Designing a minibinder against a TerB family tellurite resistance protein

The binder covers a mostly helical surface toward the C-terminal end of the target, where nonpolar side chains lie among polar and charged ones. The target is a TerB family tellurite resistance protein from a Flavobacteriales bacterium, possibly a single domain of it.

Target sequence: MVEAYEYTDGELRKCGDAIVWTTIYAAVHNDGVIDESEKAEAIKQTHVRSFSTEAYLMPIYKHLDANFESLFDAYSSTLTGTLEEKEELIQAKISEALEILTQIGPLFTERFSKDIADLYNRVFHADSSLFQIFMLPVLTAHLNKFGKKD

Starting binder: MSKEELLNLAALLRVQIMNLEEMLYNAQRKGGGPEIRERIRRLRRDIAKYKGYLIEVLEEIRKKEEAEN

Predicted complex (target, then binder):
């Protein structure tokens, strides 16, 4: 089945922000300084996905493709402080952006979350799961609403 | 919670379980040192917990679907 979803400009921005901040997190994780090889990989992955990812997600990557590096630089320039302080800010930005997932719907939630996790692993070259770091607060909030504690 | 909210929670739970199962698979390939064994134990516990939550969420969805008919 071909799925068509027309993202609003706000939805594209929120989804794009989640992607940009995720790649920034990957690029600073060692010492709080942007790793240029990981930034270059993020640019490459975003560009490739603008024409090679599934049609449902492709508009998000097309939205980013023209502006990814400038957004990456602008957002990363706001980071100050220790590595821990930078990571806390980035996690907050990603969690804020990812609240859009449940507004779009469960199919989007599943596909986009998997895509972001894969993107993080490709940029960082690690086996850690993005969901544990960034998505857990979103999951926990929904579990609390259901009546369960994480 | 509405049916739509429950469906979204189920999707979040499925992704969390999948990520934990991938981590478990990777940990099992690294061998049996005490640190790896402890990580495996924690992963199994967390997977069981979230699978339990998913079962409960799916049952609530089923109840709402029955009420619609």
């Amino acid at each position: 089945m071909v799925e068509a979803y027309e993202y609003t400009d706000g939805e594209l921005r929120k989804c794009g922000d989640a992607i940009v901040w995720t790649t920034i997190y990957a690029a600073v994780h060692n010492d709080g300084v942007i790793d240029e090889s990981e930034k270059a990989e993020a640019i490459k992955q975003t560009h490739v996905r603008s024409f090679s990812t599934e049609a449902y997600l492709m508009p998000i990557y097309k939205h980013l493709d023209a502006n990814f590096e400038s957004l990456f630089d602008a957002y990363s320039s706001t980071l100050t402080g220790t590595l821990e302080e930078k990571e806390e800010l980035i996690q907050a930005k990603i969690s804020e952006a990812l609240e859009i997932l449940t507004q779009i719907g469960p199919l989007f939630t599943e596909r986009f979350s998997k895509d972001i996790a894969d993107l993080y692993n490709r940029v960082f070259h690690a086996d850690s799961s993005l969901f544990q770091i960034f998505m857990l607060p979103v999951l926990t909030a929904h579990l609390n609403k259901f009546g369960k504690k994480d | 919670m509405s049916k739509e909210e429950l469906l979204n929670l189920a999707a979040l739970l499925r992704v969390q379980i999948m990520n934990l199962e991938e981590m478990l698979y990777n940990a099992q390939r690294k061998g049996g040192g005490p640190e790896i064994r402890e990580r495996i134990r924690r992963l199994r516990r967390d997977i069981a917990k979230y699978k339990g939550y998913l079962i409960e969420v799916l049952e609530e969805i089923r109840k709402k679907e029955e009420a619609e008919n």

The 69-residue binder meets this surface with two helices. All mutations are in the binder, and residues numbered above 100 belong to the target. Each trial alters the best design so far, called the parent. Structures and binding effects alike are computed, not measured, and may be mistaken.

Trial 1. Does the N19S variant retain, exceed, or fall short of the parent's predicted binding?

Result: It retains it. On the first helix, N19 rests against target S129 and F131. The shorter serine gives up those contacts and hydrogen-bonds to Q132, apparently an even exchange. The parent is unchanged.

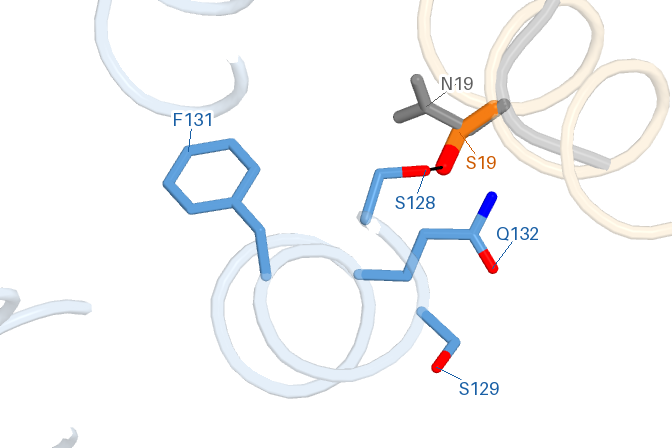
N19S near target S129, F131 and Q132, with the old side chain in gray, the new one in orange and target residues in blue. In every panel, a dashed line is a polar contact in that particular model; the text goes by what most predictions agree on, which may be fewer bonds.

Trial 2. Does predicted binding rise after L7M+E22D?

Result: Yes, it rises, and both mutations enter the parent. Both lie on the first helix. Methionine 7 lies against target P106, as leucine did. E22 has no stable partner, and the shorter aspartate only grazes target S128. These small differences do not explain the gain, and neither mutation can be credited alone.

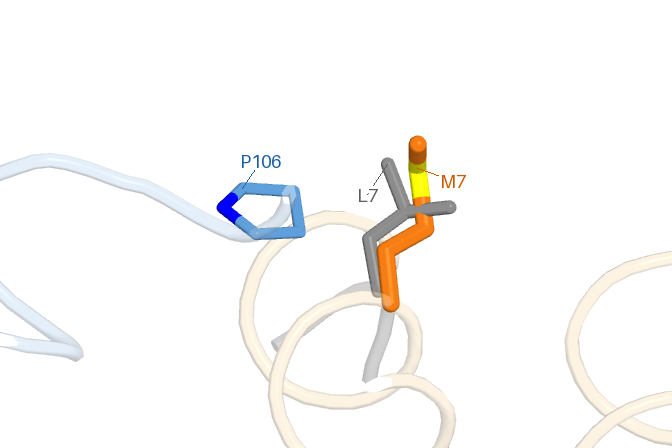
L7M beside target P106.

Trial 3. If L9P+Q16F were adopted, would it be worth keeping for predicted binding?

Result: No, modelled binding declines, so the pair is dropped. L9, on the first helix, touches target H142, L143 and F146, whereas proline reaches only H142. Further along, phenylalanine loses Q16's hydrogen bond to target Q132 but spreads across Q132, M135, L136 and L139.

Binder M23 gains contact with Q132, while M1 and E5 let go of target K145 and E56 leaves F146. Proline lacks a backbone NH and may disturb the start of the helix, though its effect is not isolated here.

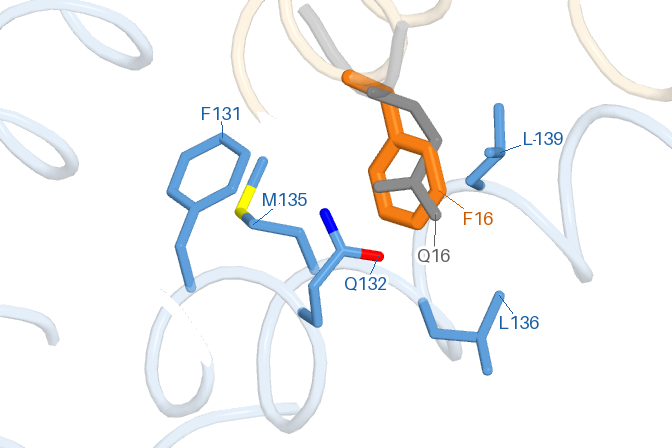
Q16F with target Q132, M135, L136 and L139.

Trial 4. How does the V57F variant compare with the parent in predicted binding?

Result: It falls far short. V57, on the second helix, sits against target F146. With phenylalanine there, the model cannot place the binder reliably. The ring is probably too large for a space that valine already fills.

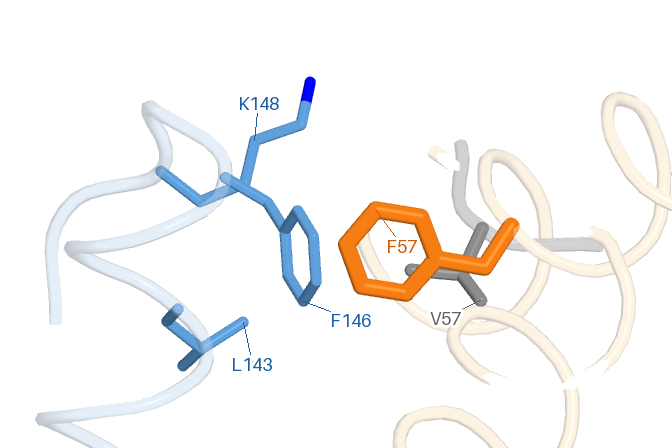
V57F near target L143, F146 and K148.

Trial 5. Is binding predicted to rise after Y50F?

Result: No, it falls sharply. Y50, on the second helix, lies against target L139 and L143, and the variant has no dependable bound arrangement. Only a hydroxyl is removed. That group may matter because it can reach target D150, with which Y50 forms a hydrogen bond in the starting design, although this bond is not seen in the current parent.

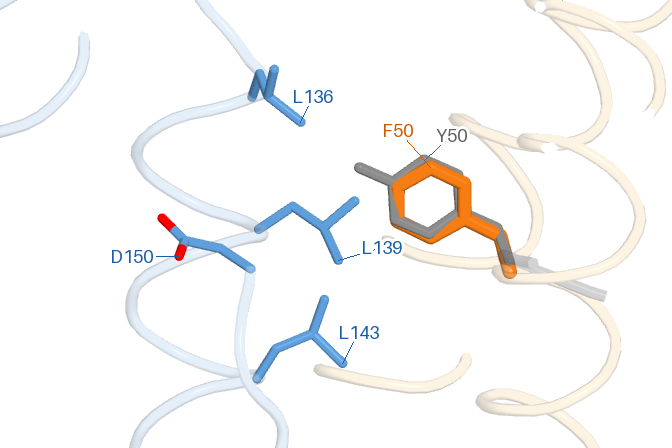
Y50F among target L139, L143 and D150.

Trial 6. Would L12W be worth adopting for predicted binding?

Result: No, computed binding declines steeply. L12, midway along the first helix, nestles among target T109, V138, L139 and H142. Tryptophan leaves the binder's position uncertain. It is hydrophobic like leucine, but its broad, rigid rings likely cannot fit this enclosed site.

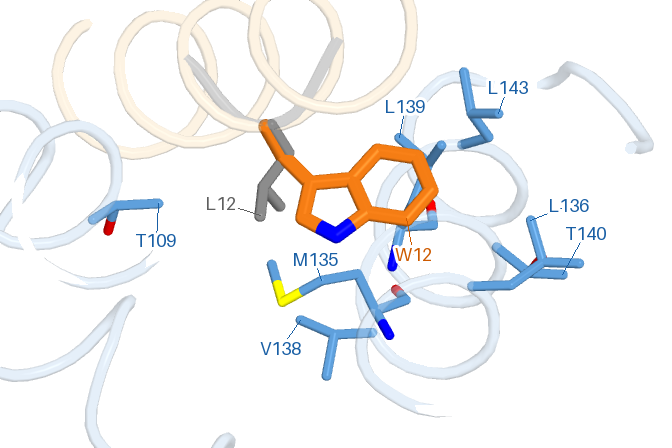
L12W, overlaid on the parent's pose, near target T109, V138 and L139.

Trial 7. Does L12E+E56I retain, exceed, or fall short of the parent's predicted binding?

Result: It falls far short, and no convincing complex emerges. Glutamate brings a charge into L12's largely nonpolar site. On the second helix, isoleucine replaces E56, which touches target F146 and forms a salt bridge with K148. Burying a charge is a plausible cause, but the two effects cannot be separated.

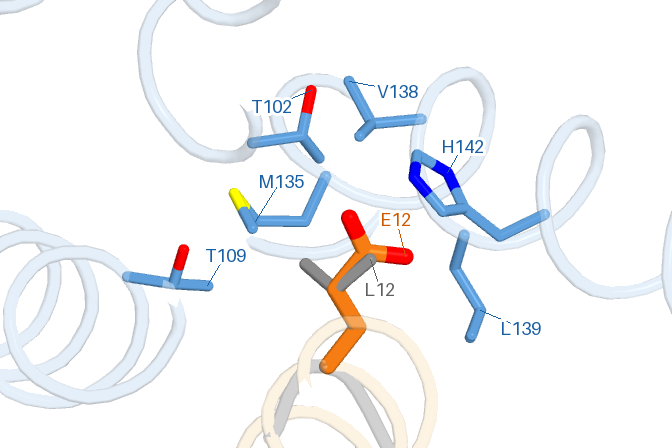
L12E, overlaid on the parent's pose, near target V138, L139 and H142.

Trial 8. Does modelled binding rise after N8T?

Result: Yes, it rises, and T8 joins M7 and D22 in the parent. N8, on the first helix, hydrogen-bonds to the backbone of target T102 and touches T102 and P106. Threonine keeps both contacts without the hydrogen bond. Its compact, partly nonpolar side chain may suit this surface better, though the contacts alone do not account for the gain.

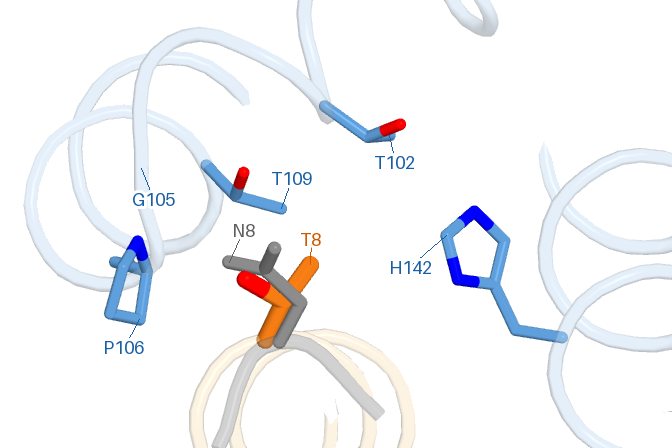
N8T beside target T102 and P106.

Trial 9. If A11R were adopted, would predicted binding benefit?

Result: No, it declines greatly. A11, on the first helix, sits against target E110. An arginine might seem a natural partner for that glutamate, yet the variant cannot be placed with confidence. The helix probably runs too close to the target here to admit a long side chain.

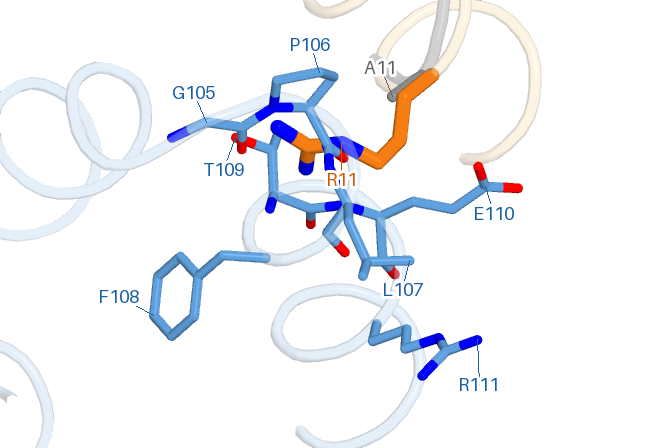
A11R, overlaid on the parent's pose, near target P106, T109 and E110.

Trial 10. Does the L13F variant match, exceed, or fall short of the parent in computed binding?

Result: It falls far short. L13, on the first helix, touches target L139, and phenylalanine reaches L143 as well. Binder L12 picks up target M135 and binder K30 forms a salt bridge with D127, but L9 loses L143. The ring may crowd its neighbours and shift the fit, so added contacts need not mean a better interface.

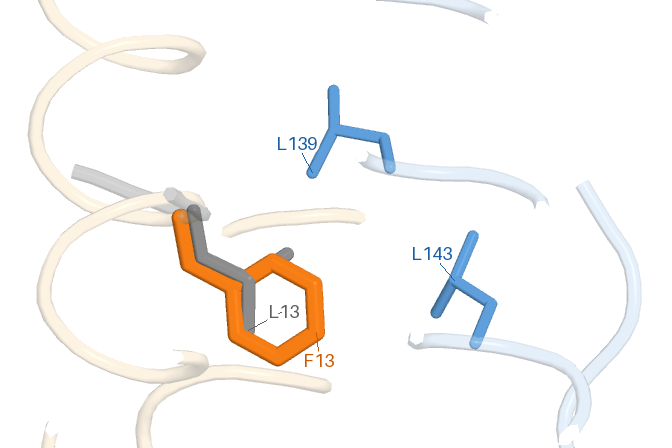
L13F with target L139 and L143.

Trial 11. Does predicted binding rise after L13Y+Y53W?

Result: No, it drops sharply, with no reliable placement of the binder. Tyrosine again puts a ring where L13 meets target L139. Tryptophan enlarges Y53, which lies on the second helix against target L143 and K148. The loss is consistent with crowding at position 13, but says little about Y53W alone.

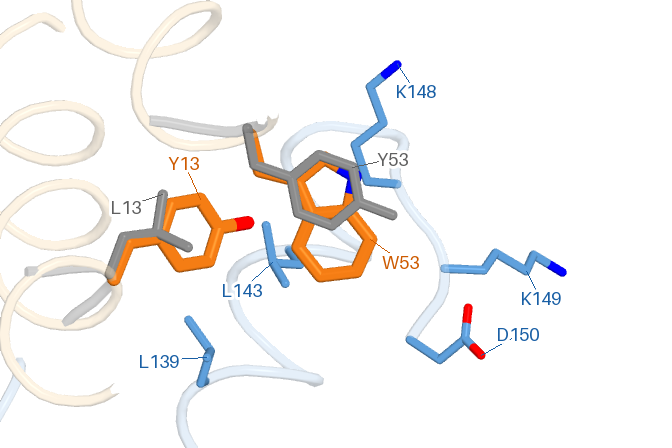
L13Y+Y53W, overlaid on the parent's pose, near target L139, L143 and K148.

Trial 12. Would Q16Y be worth keeping for predicted binding?

Result: Yes, modelled binding improves, and Y16 is carried forward. Q16 hydrogen-bonds to target Q132 and touches L139. Tyrosine preserves both interactions while laying its ring against Q132, M135 and L136. It appears to suit a nonpolar patch with a polar edge. Phenylalanine covers the same residues in trial 3, but without the hydrogen bond and alongside L9P.

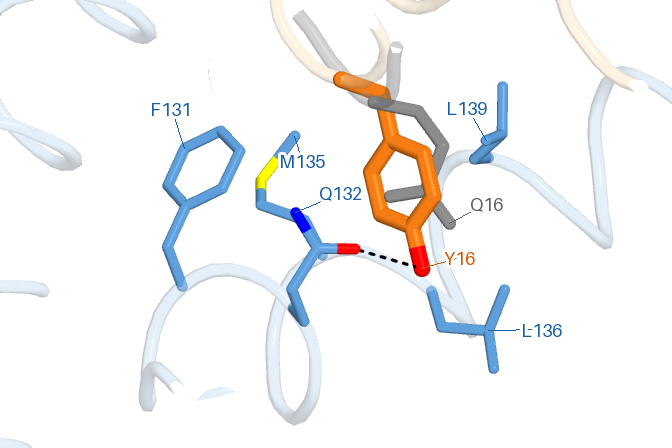
Q16Y with target Q132, M135, L136 and L139.

Trial 13. Does M7T+Y50R retain, exceed, or fall short of the parent's modelled binding?

Result: It falls far short. Threonine 7 still touches target P106. In this parent, Y50 lies against target L139, L143 and D150 and hydrogen-bonds to D150. Arginine forms a salt bridge with D150 but abandons the leucines. Binder T8 also loses target T109, and V15 loses F131. The salt bridge may be a poor substitute for the ring's packing, although M7T could share the blame.

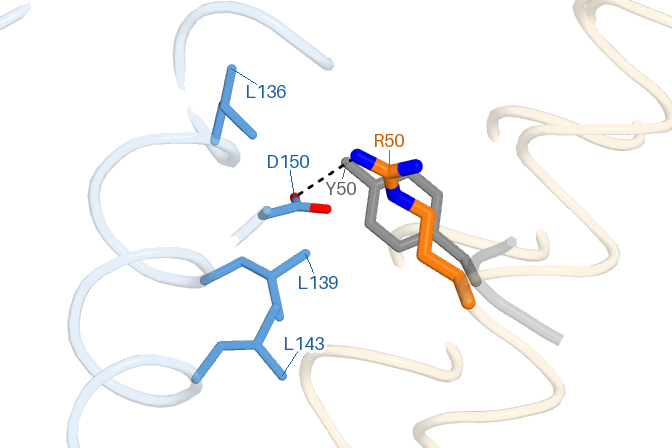
Y50R near target L139, L143 and D150.

Trial 14. Is binding expected to rise after L20Q?

Result: No, it stays flat, and the parent keeps leucine. Either side chain at this first-helix position touches target Q132. That partner is polar, so there is probably little hydrophobic burial to lose.

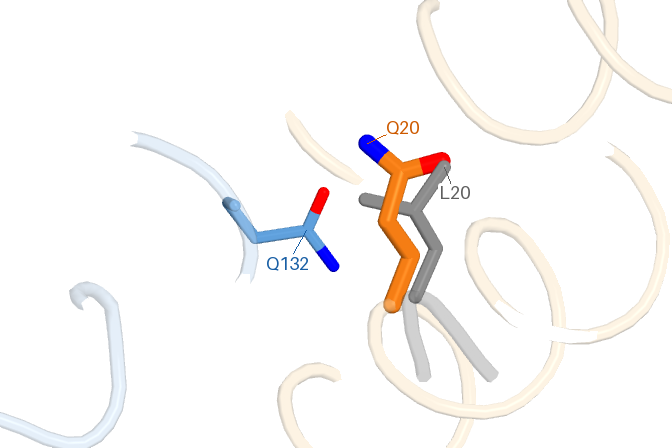
L20Q beside target Q132.

Trial 15. If Y16H were adopted, would it help predicted binding?

Result: No, it declines steeply. Histidine still touches target Q132 and L139, but loses M135, L136 and tyrosine's hydrogen bond to Q132. A ring alone is evidently insufficient, and this smaller, more polar one seems unable to span the patch.

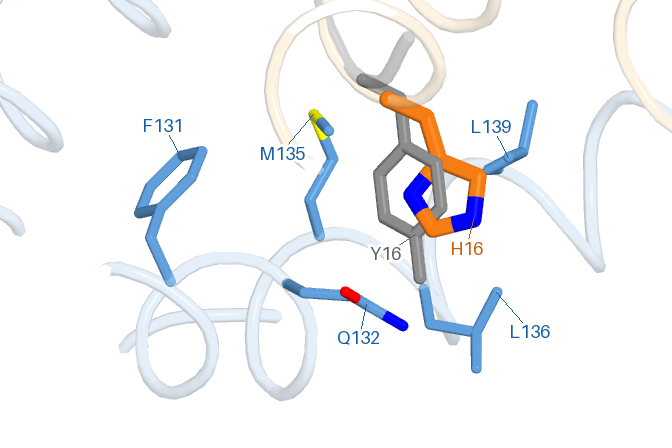
Y16H with target Q132, M135, L136 and L139.

Trial 16. How does L12K+N19R compare with the parent in predicted binding?

Result: It falls far short, and the model finds no trustworthy complex. Lysine puts a positive charge into L12's site beside target V138 and L139, while arginine replaces N19 against target F131. Either could be responsible, but every variant replacing L12 so far fares badly, which suggests a need for moderate size and no charge.

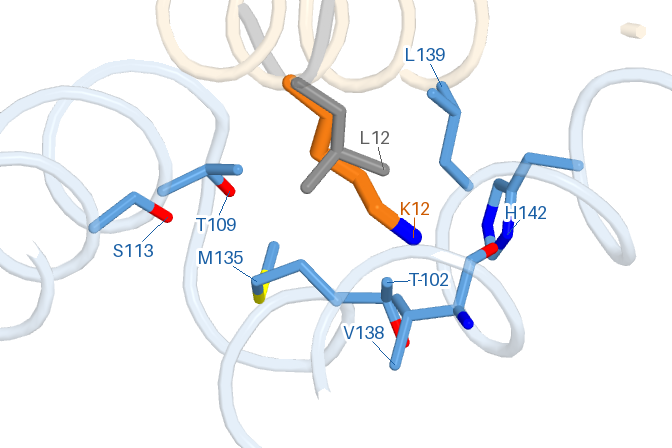
L12K, overlaid on the parent's pose, near target V138, L139 and H142.

Trial 17. Does computed binding rise after L9M?

Result: No, it falls sharply. Methionine keeps L9's contacts with target H142 and F146 but loses L143, as does binder Y50. Leucine's branched shape may seat both helices against L143 in a way that an unbranched chain cannot. Proline also loses this contact in trial 3.

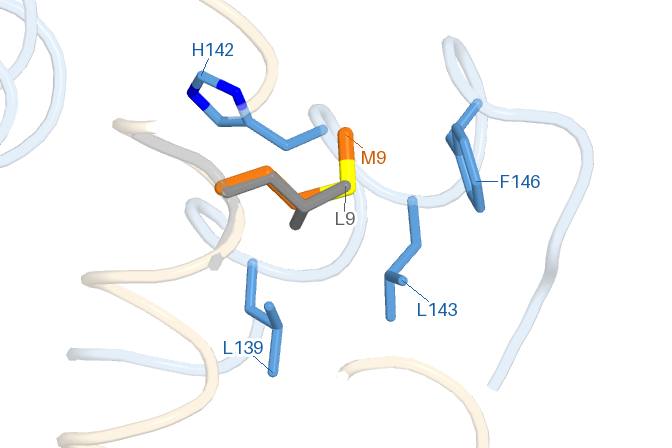
L9M among target H142, L143 and F146.

Trial 18. Would M18E be worth adopting for predicted binding?

Result: Not especially; it barely changes, and methionine stays. M18, on the first helix, rests against target K114. Glutamate only brushes that lysine and forms no salt bridge. Opposite charges may offer little where both can remain in water.

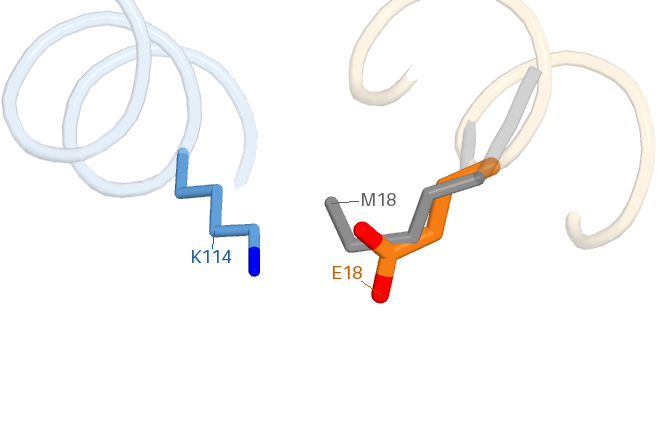
M18E beside target K114.

Trial 19. Does the E56R variant retain, exceed, or fall short of the parent's predicted binding?

Result: It retains it, and the parent is unchanged. Arginine keeps E56's contact with target F146 but loses the salt bridge to K148, which therefore seems dispensable. Binder L12 also shifts from target V138 and L139 toward L101, and the contacts do not explain why this costs so little. Tolerance at position 56 points toward L12E as the likelier problem in trial 7.

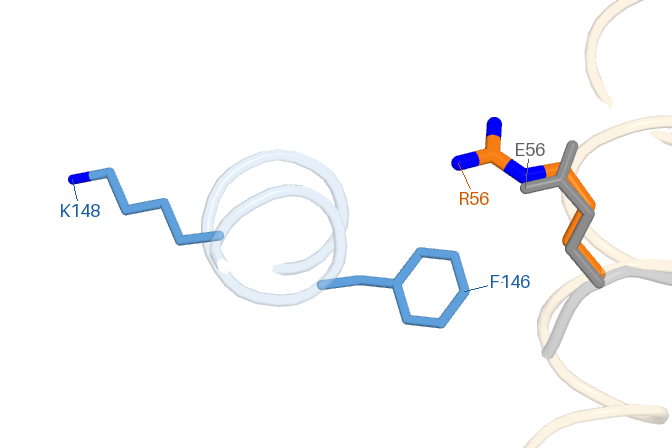
E56R with target F146 and K148.

The best design overall is the one from trial 12, carrying L7M+N8T+Q16Y+E22D. Its modelled interface is confident, and its predicted binding is far better than that of the starting design.

Final binder: MSKEELMTLAALLRVYIMNLEDMLYNAQRKGGGPEIRERIRRLRRDIAKYKGYLIEVLEEIRKKEEAEN

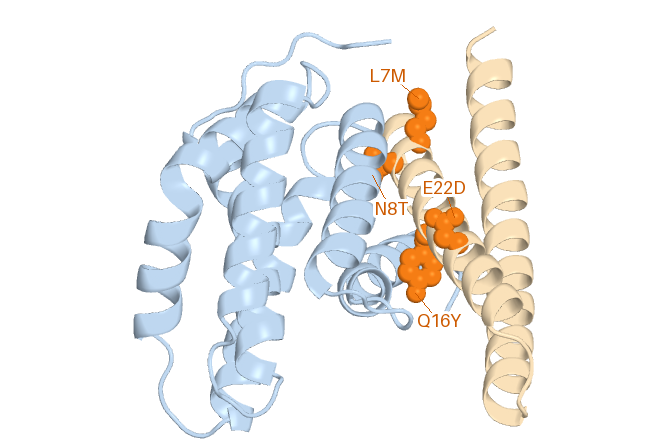
The final complex, with the target in pale blue, the binder in pale orange and side chains that differ from the start as orange spheres.

Against this target, the predictions favor a close fit to the nonpolar strip formed by M135, L136, V138, L139, L143 and F146. On the binder, they favor leucine at 9, 12 and 13, and small side chains at 11 and 57. Tyrosine suits positions 16 and 50, where it combines nonpolar packing with a hydrogen bond, to target Q132 and D150 respectively. Threonine is preferred to asparagine at binder position 8, and M7 and D22 are supported only as a pair.

Binder positions 18, 19, 20 and 56 each tolerate the single substitution tried, with no predicted gain. The predictions argue against added bulk at 11, 12, 13 and 57, methionine at 9, histidine at 16 and phenylalanine at 50. With less certainty, because they are tested only in pairs, they also discourage charge at 12, proline at 9 and arginine at 50.